Designing a minibinder for an HTH luxR-type domain-containing protein

This site on an HTH luxR-type domain-containing protein poses a problem of mixed chemistry. It combines nonpolar side chains, a strand with backbone groups available for hydrogen bonding, and helices bearing both positive and negative charges, all facing a binder of 90 residues. Every structure and binding change described here is computed rather than measured.

Target sequence: MSDTGPVTIAVRIDDPALAERLSELLTSVDWVRLAPEGEISELVLSTARAPTEEAGLTSREREVVALLAEGLSNKEIARKLGISVDTAKFHVGRVIDKLDATGRTDAVAHAARRGVIHL

Starting binder: GVEELEALMRRMRNAESDEEFVRAYREFRRALLENPDPRQGEIVRKMGNPYMRAYYIVSILLKRFPDDEFEVEEDEDGGPLVIRWRRKAQ

Backbone model:
Amino acid sequence: MSDTGPVTIAVRIDDPALAERLSELLTSVDWVRLAPEGEISELVLSTARAPTEEAGLTSREREVVALLAEGLSNKEIARKLGISVDTAKFHVGRVIDKLDATGRTDAVAHAARRGVIHL
Amino acid sequence: GVEELEALMRRMRNAESDEEFVRAYREFRRALLENPDPRQGEIVRKMGNPYMRAYYIVSILLKRFPDDEFEVEEDEDGGPLVIRWRRKAQ
Repeated sequence: MSDTGPVTIAVRIDDPALAERLSELLTSVDWVRLAPEGEISELVLSTARAPTEEAGLTSREREVVALLAEGLSNKEIARKLGISVDTAKFHVGRVIDKLDATGRTDAVAHAARRGVIHL
Repeated sequence: GVEELEALMRRMRNAESDEEFVRAYREFRRALLENPDPRQGEIVRKMGNPYMRAYYIVSILLKRFPDDEFEVEEDEDGGPLVIRWRRKAQ
């Protein structure tokens, strides 16, 4: 079954002129609708905060790396974090990609060398 | 083309190992940027999950702001996906 309804995006940019320009760009995509303030949206566009770690991993991503280092499968990670297995798979894949690795074993080794985790 | 994008999306969904997933994930992101086709958006809308849709939006943003960086994050409490935008220093 396909759902072709619009994808909603909230724009949370402090600069009003920039927010307006981004909103115009996003609405040029036929299936995108901007979410008004207070409405739940599928996506949020926001400015980045400075990374808190040298590896550039978010808190959630560091949590995923730690679980990988403990030897947890995607199913076990999903259960531990209270997320779907599909979501856990994407988290793991993104972390491996950010660490410029080829798989989880390589990613754990890379993270350890950079001090993100202790083995 | 569009057929390649569909195949990559299926490969990610059906991947049985991290290595398979990451290869398909990298190819998916590259295809969105390097092979523009107006029909890509329709396929991602119909067949994609929220992450794939977020990466499609990132590809639109990167075409307009090619010197900037965008990262897709998930809220730790299961909230919406967040596209973080960092303006590059001039």

Substitutions are always in the binder, and target residues are marked as such.

1. The first design makes E74N and R84P. Loop residue E74 hydrogen-bonds to target H91, while strand residue R84 hydrogen-bonds to target S46 and lies near target A48 and R49. Relative to the start, the pair is predicted to benefit binding, and both are kept. N74 makes a backbone hydrogen bond with target R60, and P84 still touches target A48. Relief of repulsion from target R49 may contribute, though neither substitution is tested alone.

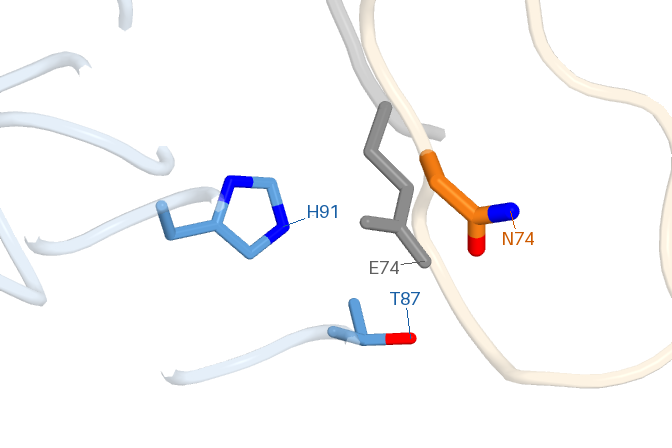
E74N beside target T87 and H91, with the old side chain gray, the new one orange and target residues blue. The close-ups each come from a single predicted structure, whose polar contacts are dashed; a bond that most other predictions lack is treated as absent in the text.

2. Next come R45I and D77E. Helical R45 touches target W31 and hydrogen-bonds to the backbone of target T4 and G5; loop residue D77 touches target S84. My guess from the model is that binding is essentially unchanged, and neither is kept. I45 rests against target V7 and W31, and E77 grazes target G82. Nonpolar contact may offset the lost hydrogen bonds.

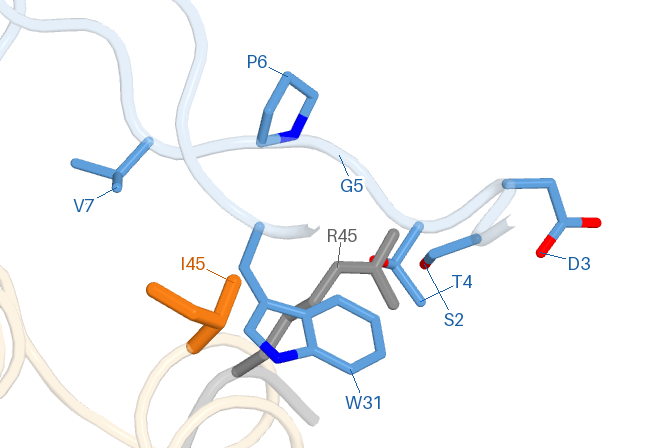
R45I with target T4, G5, V7 and W31.

3. E19Q alters a helix residue against target G103, and L81M a strand residue against target L43. Predicted affinity turns out about the same, so both are dropped. Q19 hydrogen-bonds to the backbone of target T102. M81 preserves leucine's packing and its backbone pairing with target E42 and V44, suggesting that either nonpolar side chain serves.

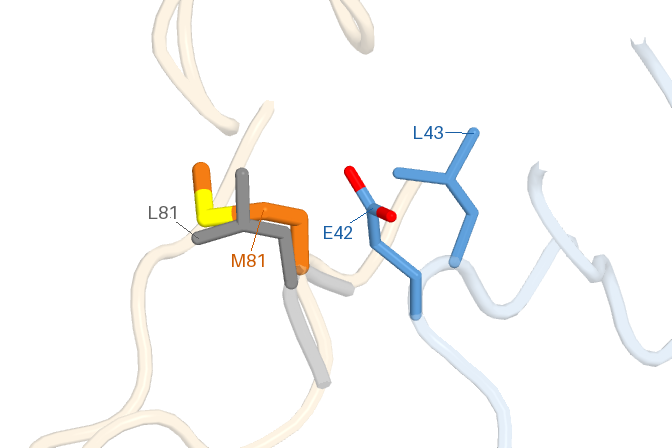
L81M beside target E42 and L43.

4. Consider P50L and I60L in the fourth helix, where P50 only brushes target E42 and I60 contacts target L25. Together they tend to improve modelled binding, and both carry forward. L50 settles against target E42 and L43, and binder A54 also reaches target L43, while L60 only skims target L25 and V29. Leucine's longer nonpolar reach at position 50 is a plausible cause, but its share is not isolated.

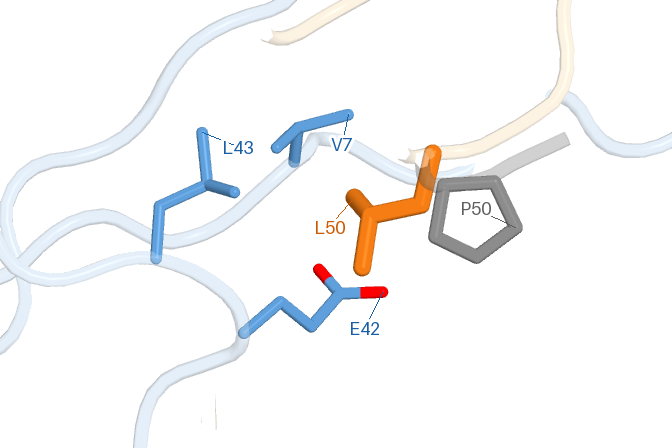
P50L with target V7, E42 and L43.

5. I43V shortens a helix residue with no lasting target contact. Y51F removes the hydroxyl from a fourth-helix ring that touches target T87, F90 and H91 and hydrogen-bonds to the last. The pair is likely neutral for predicted binding and is not retained. F51 keeps the ring contacts, so the hydrogen bond appears dispensable.

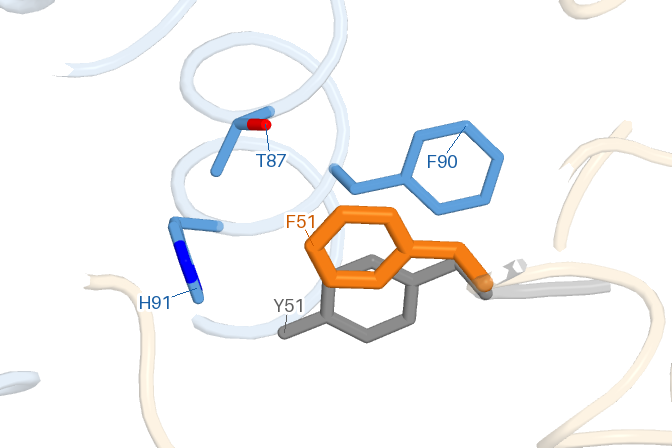
Y51F beside target T87, F90 and H91.

6. This design combines L61F and N74D. Helical L61 touches target L25; N74 now contacts target E61 and hydrogen-bonds to target H91. I expect binding to stay about level, and the best design so far stands. F61 spreads across target L22, L25, L26 and L45, while D74 keeps the hydrogen bond. The contacts do not explain why broader packing brings no gain.

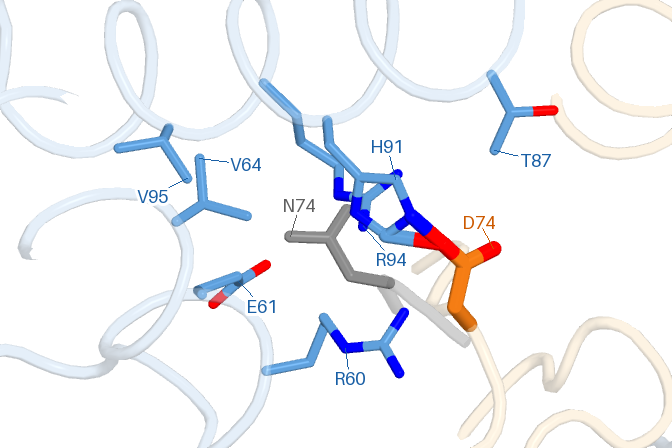
N74D among target R60, E61, H91 and R94.

7. N49Q and E73I change two loop residues, the first grazing target F90 and the second touching target T58. Computed affinity turns out far lower, and both are discarded. The binder shifts: Q49 meets target T4, I73 has no stable partner, and the first helix loses contacts with target K89 and F90. Either loop change might disturb how the binder seats.

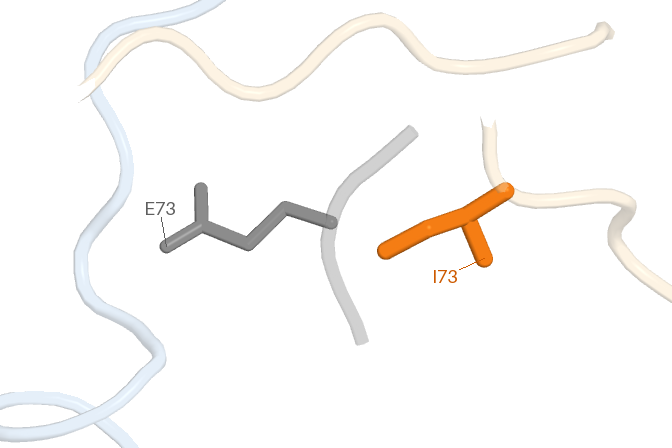
E73I, with the old binder laid onto the new pose.

8. Consider M12Q and I57K. In the first helix, M12 touches target F90 and makes a backbone hydrogen bond with target K89; in the fourth, I57 rests on target V32. The pair greatly worsens predicted binding and is rejected. No reliable bound arrangement emerges, so new contacts cannot be read. Burying polar or charged groups against nonpolar partners is a possible cause.

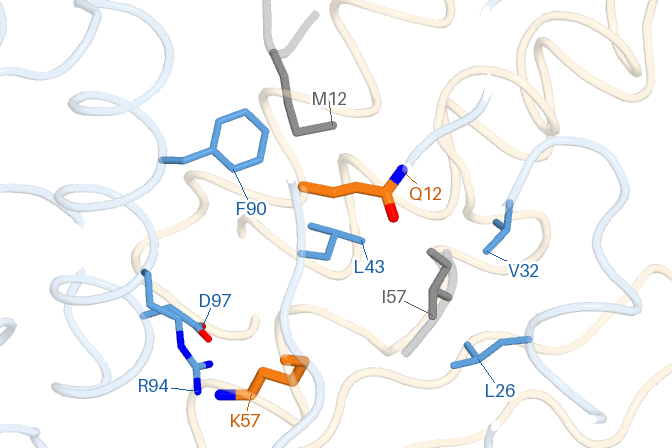
I57K and M12Q laid onto the earlier design's pose, with target L26, V32, L43 and F90.

9. The substitutions here are D18V and N49M. D18, in the second helix, forms a salt bridge with target R104, hydrogen-bonds to target N74 and touches target I96; N49 brushes target F90. Relative to the best design so far, they are predicted to be highly detrimental, and neither stays. The binder moves, and neither new residue holds a target contact. Valine cannot replace aspartate's polar bonds, but position 49 is also suspect, since both of its replacements accompany a shift.

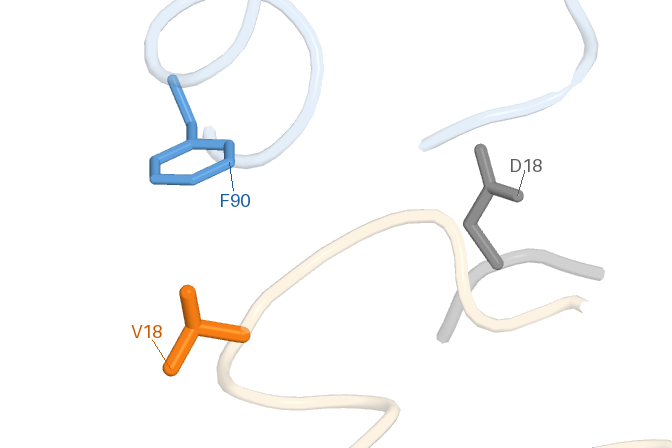
D18V and target F90, with the old binder laid onto the new pose.

10. Y51F and N74D now appear together, each replacing a residue that hydrogen-bonds to target H91. My reading of the prediction is that binding hardly changes, and neither is adopted. F51 touches target F90, H91 and R94. D74 keeps its hydrogen bond and gains a salt bridge with target R94 but sits near target E61, so attraction and repulsion may cancel.

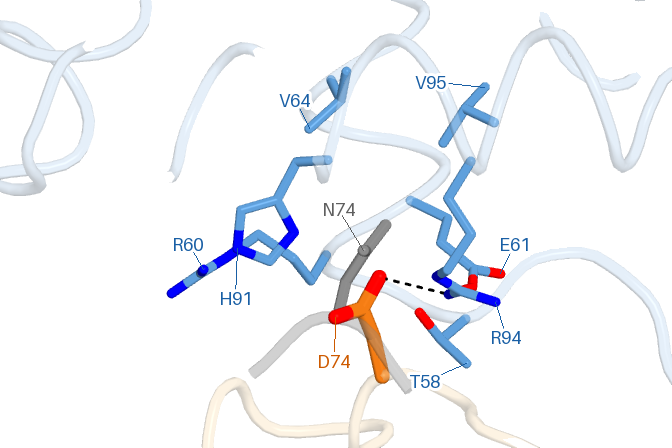
N74D with target R60, E61, H91 and R94.

11. F21W enlarges a second-helix ring lying against target K89, F90 and G93. I83Y replaces a strand residue that touches target L45 and pairs with the backbone of target V44 and S46. Predicted affinity falls sharply, and both are dropped. In a shifted complex, W21 retains target F90 and G93, Y83 moves to target K98, and binder E71 pairs with target S46. Tyrosine may be too bulky for the original strand arrangement.

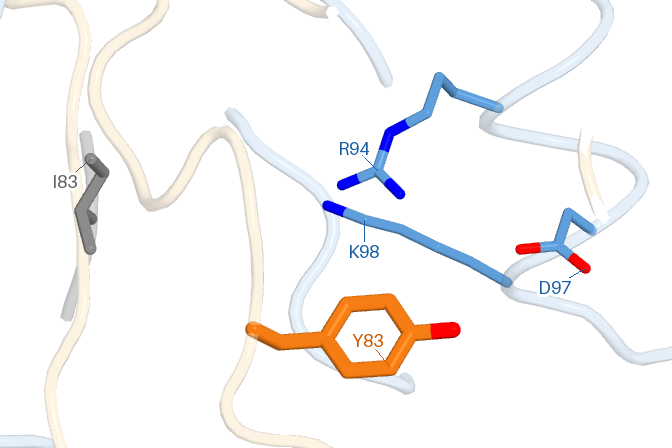
I83Y with target R94, D97 and K98, the old binder laid onto the new pose.

12. Consider L50W and Y51F, where L50 contacts target E42 and L43, and Y51 contacts target T87, F90 and H91. They tend to worsen modelled binding and are set aside. W50 trades target L43 for target V7, and F51 keeps only target F90. Since Y51F appears in two neutral designs, tryptophan's bulk is the likelier problem.

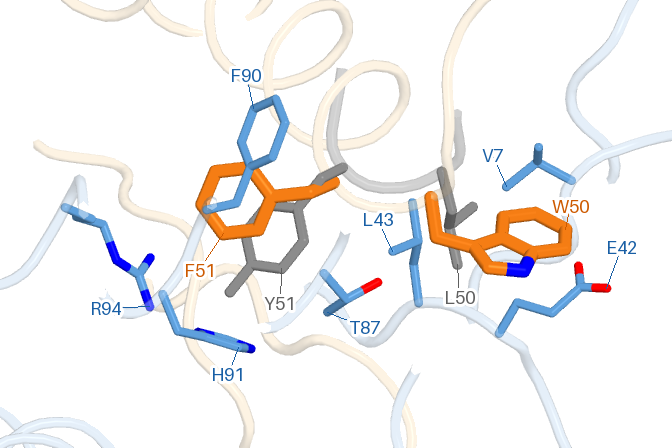
L50W and Y51F with target V7, E42, L43, F90 and H91.

13. Y25Q replaces a second-helix ring touching target F90 and D97, while I83Y again changes the strand residue against target L45. The pair is expected to be detrimental to binding and is not kept. The binder shifts, Q25 makes only glancing contacts, and Y83 lies against target R94 and K98. Binder E69 and E71 now pair with the target strand. This recurring rearrangement points toward the shared I83Y.

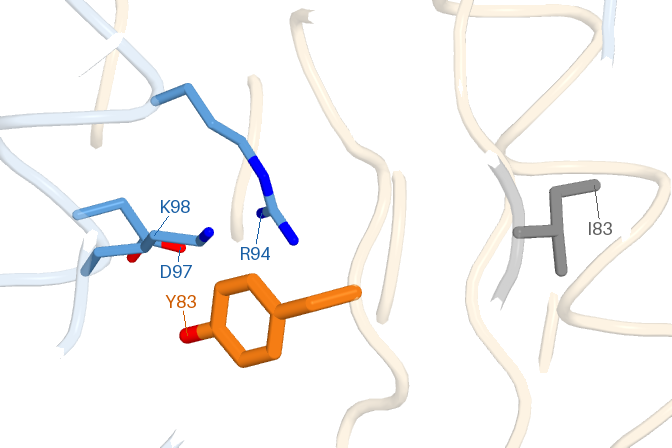
I83Y near target R94, D97 and K98, with the old binder laid onto the new pose.

14. L61V and I83V shorten the side chains touching target L25 and L45, respectively. My guess from the model is that they weaken binding, so neither carries forward. V61 contacts target L22 instead, while V83 holds neither the packing nor the backbone pairing. Valine may be too small to seat the strand, although position 61 could share the blame.

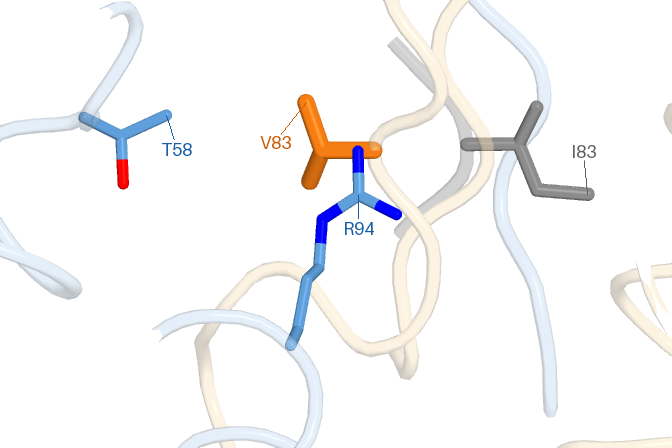
I83V with target T58 and R94, the old binder laid onto the new pose.

15. D18E lengthens the acid bonded to target N74 and R104. F65D replaces a loop ring covering target L18, R21, L22 and L25. Computed affinity turns out much lower, and both are discarded. E18 keeps the salt bridge but loses the hydrogen bond, and D65 scarcely reaches target L18 and L22. Exchanging an aromatic ring for a charge beside leucines probably costs much, though D18E may also contribute.

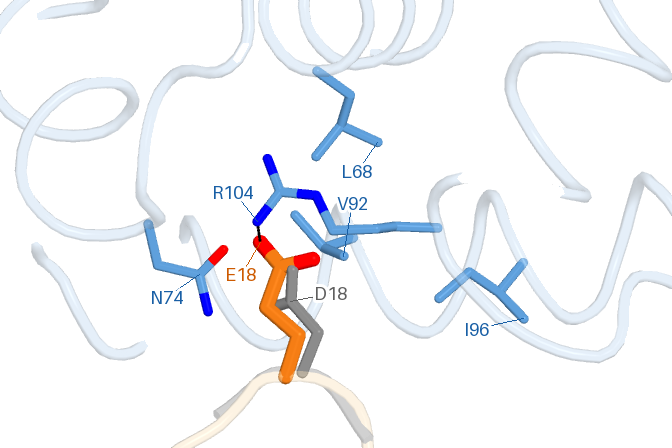
D18E among target N74, V92, I96 and R104.

16. Consider R13K and Y25K. First-helix R13 makes a backbone hydrogen bond with target K89, and Y25 lies against target F90 and D97. Together they tend to improve predicted binding, and both are kept. K13 only brushes target K89, while K25 forms a salt bridge with target D97. That charge pairing may outweigh the loosened first-helix contacts, but the two substitutions are not separated.

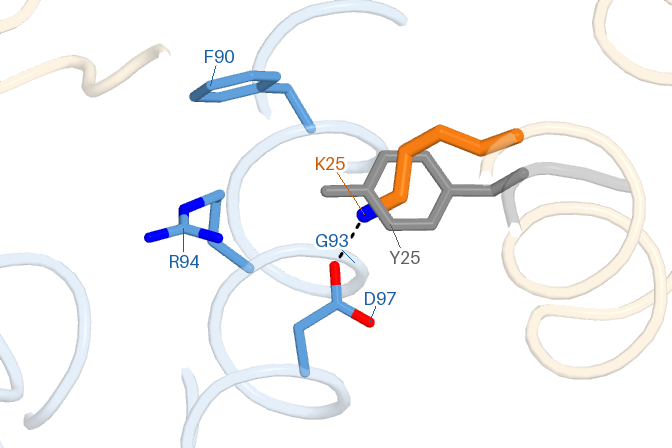
Y25K with target F90, G93, R94 and D97.

Design 16 is the best overall, with a confidently modelled interface and far better predicted binding than the start. It carries R13K, Y25K, P50L, I60L, E74N and R84P.

Final binder: GVEELEALMRRMKNAESDEEFVRAKREFRRALLENPDPRQGEIVRKMGNLYMRAYYIVSLLLKRFPDDEFEVENDEDGGPLVIPWRRKAQ

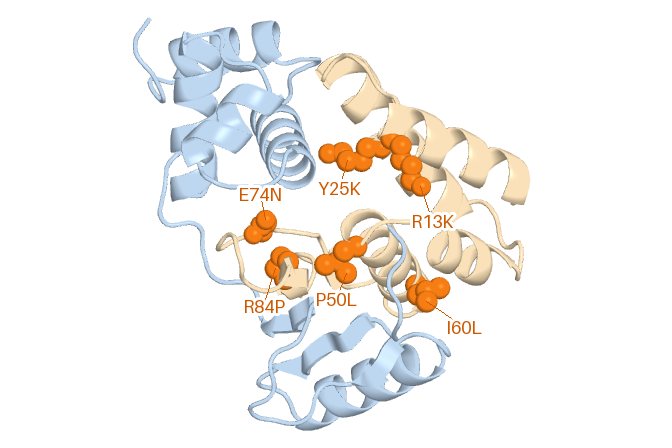
The whole final complex, target pale blue and binder pale orange, with side chains that differ from the start as orange spheres.

Along the target's strand, the predictions favor backbone pairing through binder L81, I83 and W85, with isoleucine at 83 against target L45 and an uncharged residue at 84. Around it, they favor nonpolar cover: binder L50 on target L43, binder I57 on target V32, and binder L61 and F65 on the leucine-rich helix around target L25. Charged patches appear to want complementary partners, with binder D18 facing target N74 and R104, and binder K25 and R26 facing target D97.

Conservative changes at binder positions 19, 51, 74 and 81 appear tolerated. The predictions disfavor tyrosine or valine at 83, tryptophan at 50, charges at 57 or 65, and the replacements tried for binder D18 and N49. Because the substitutions come in pairs, each of these single-position preferences remains an inference.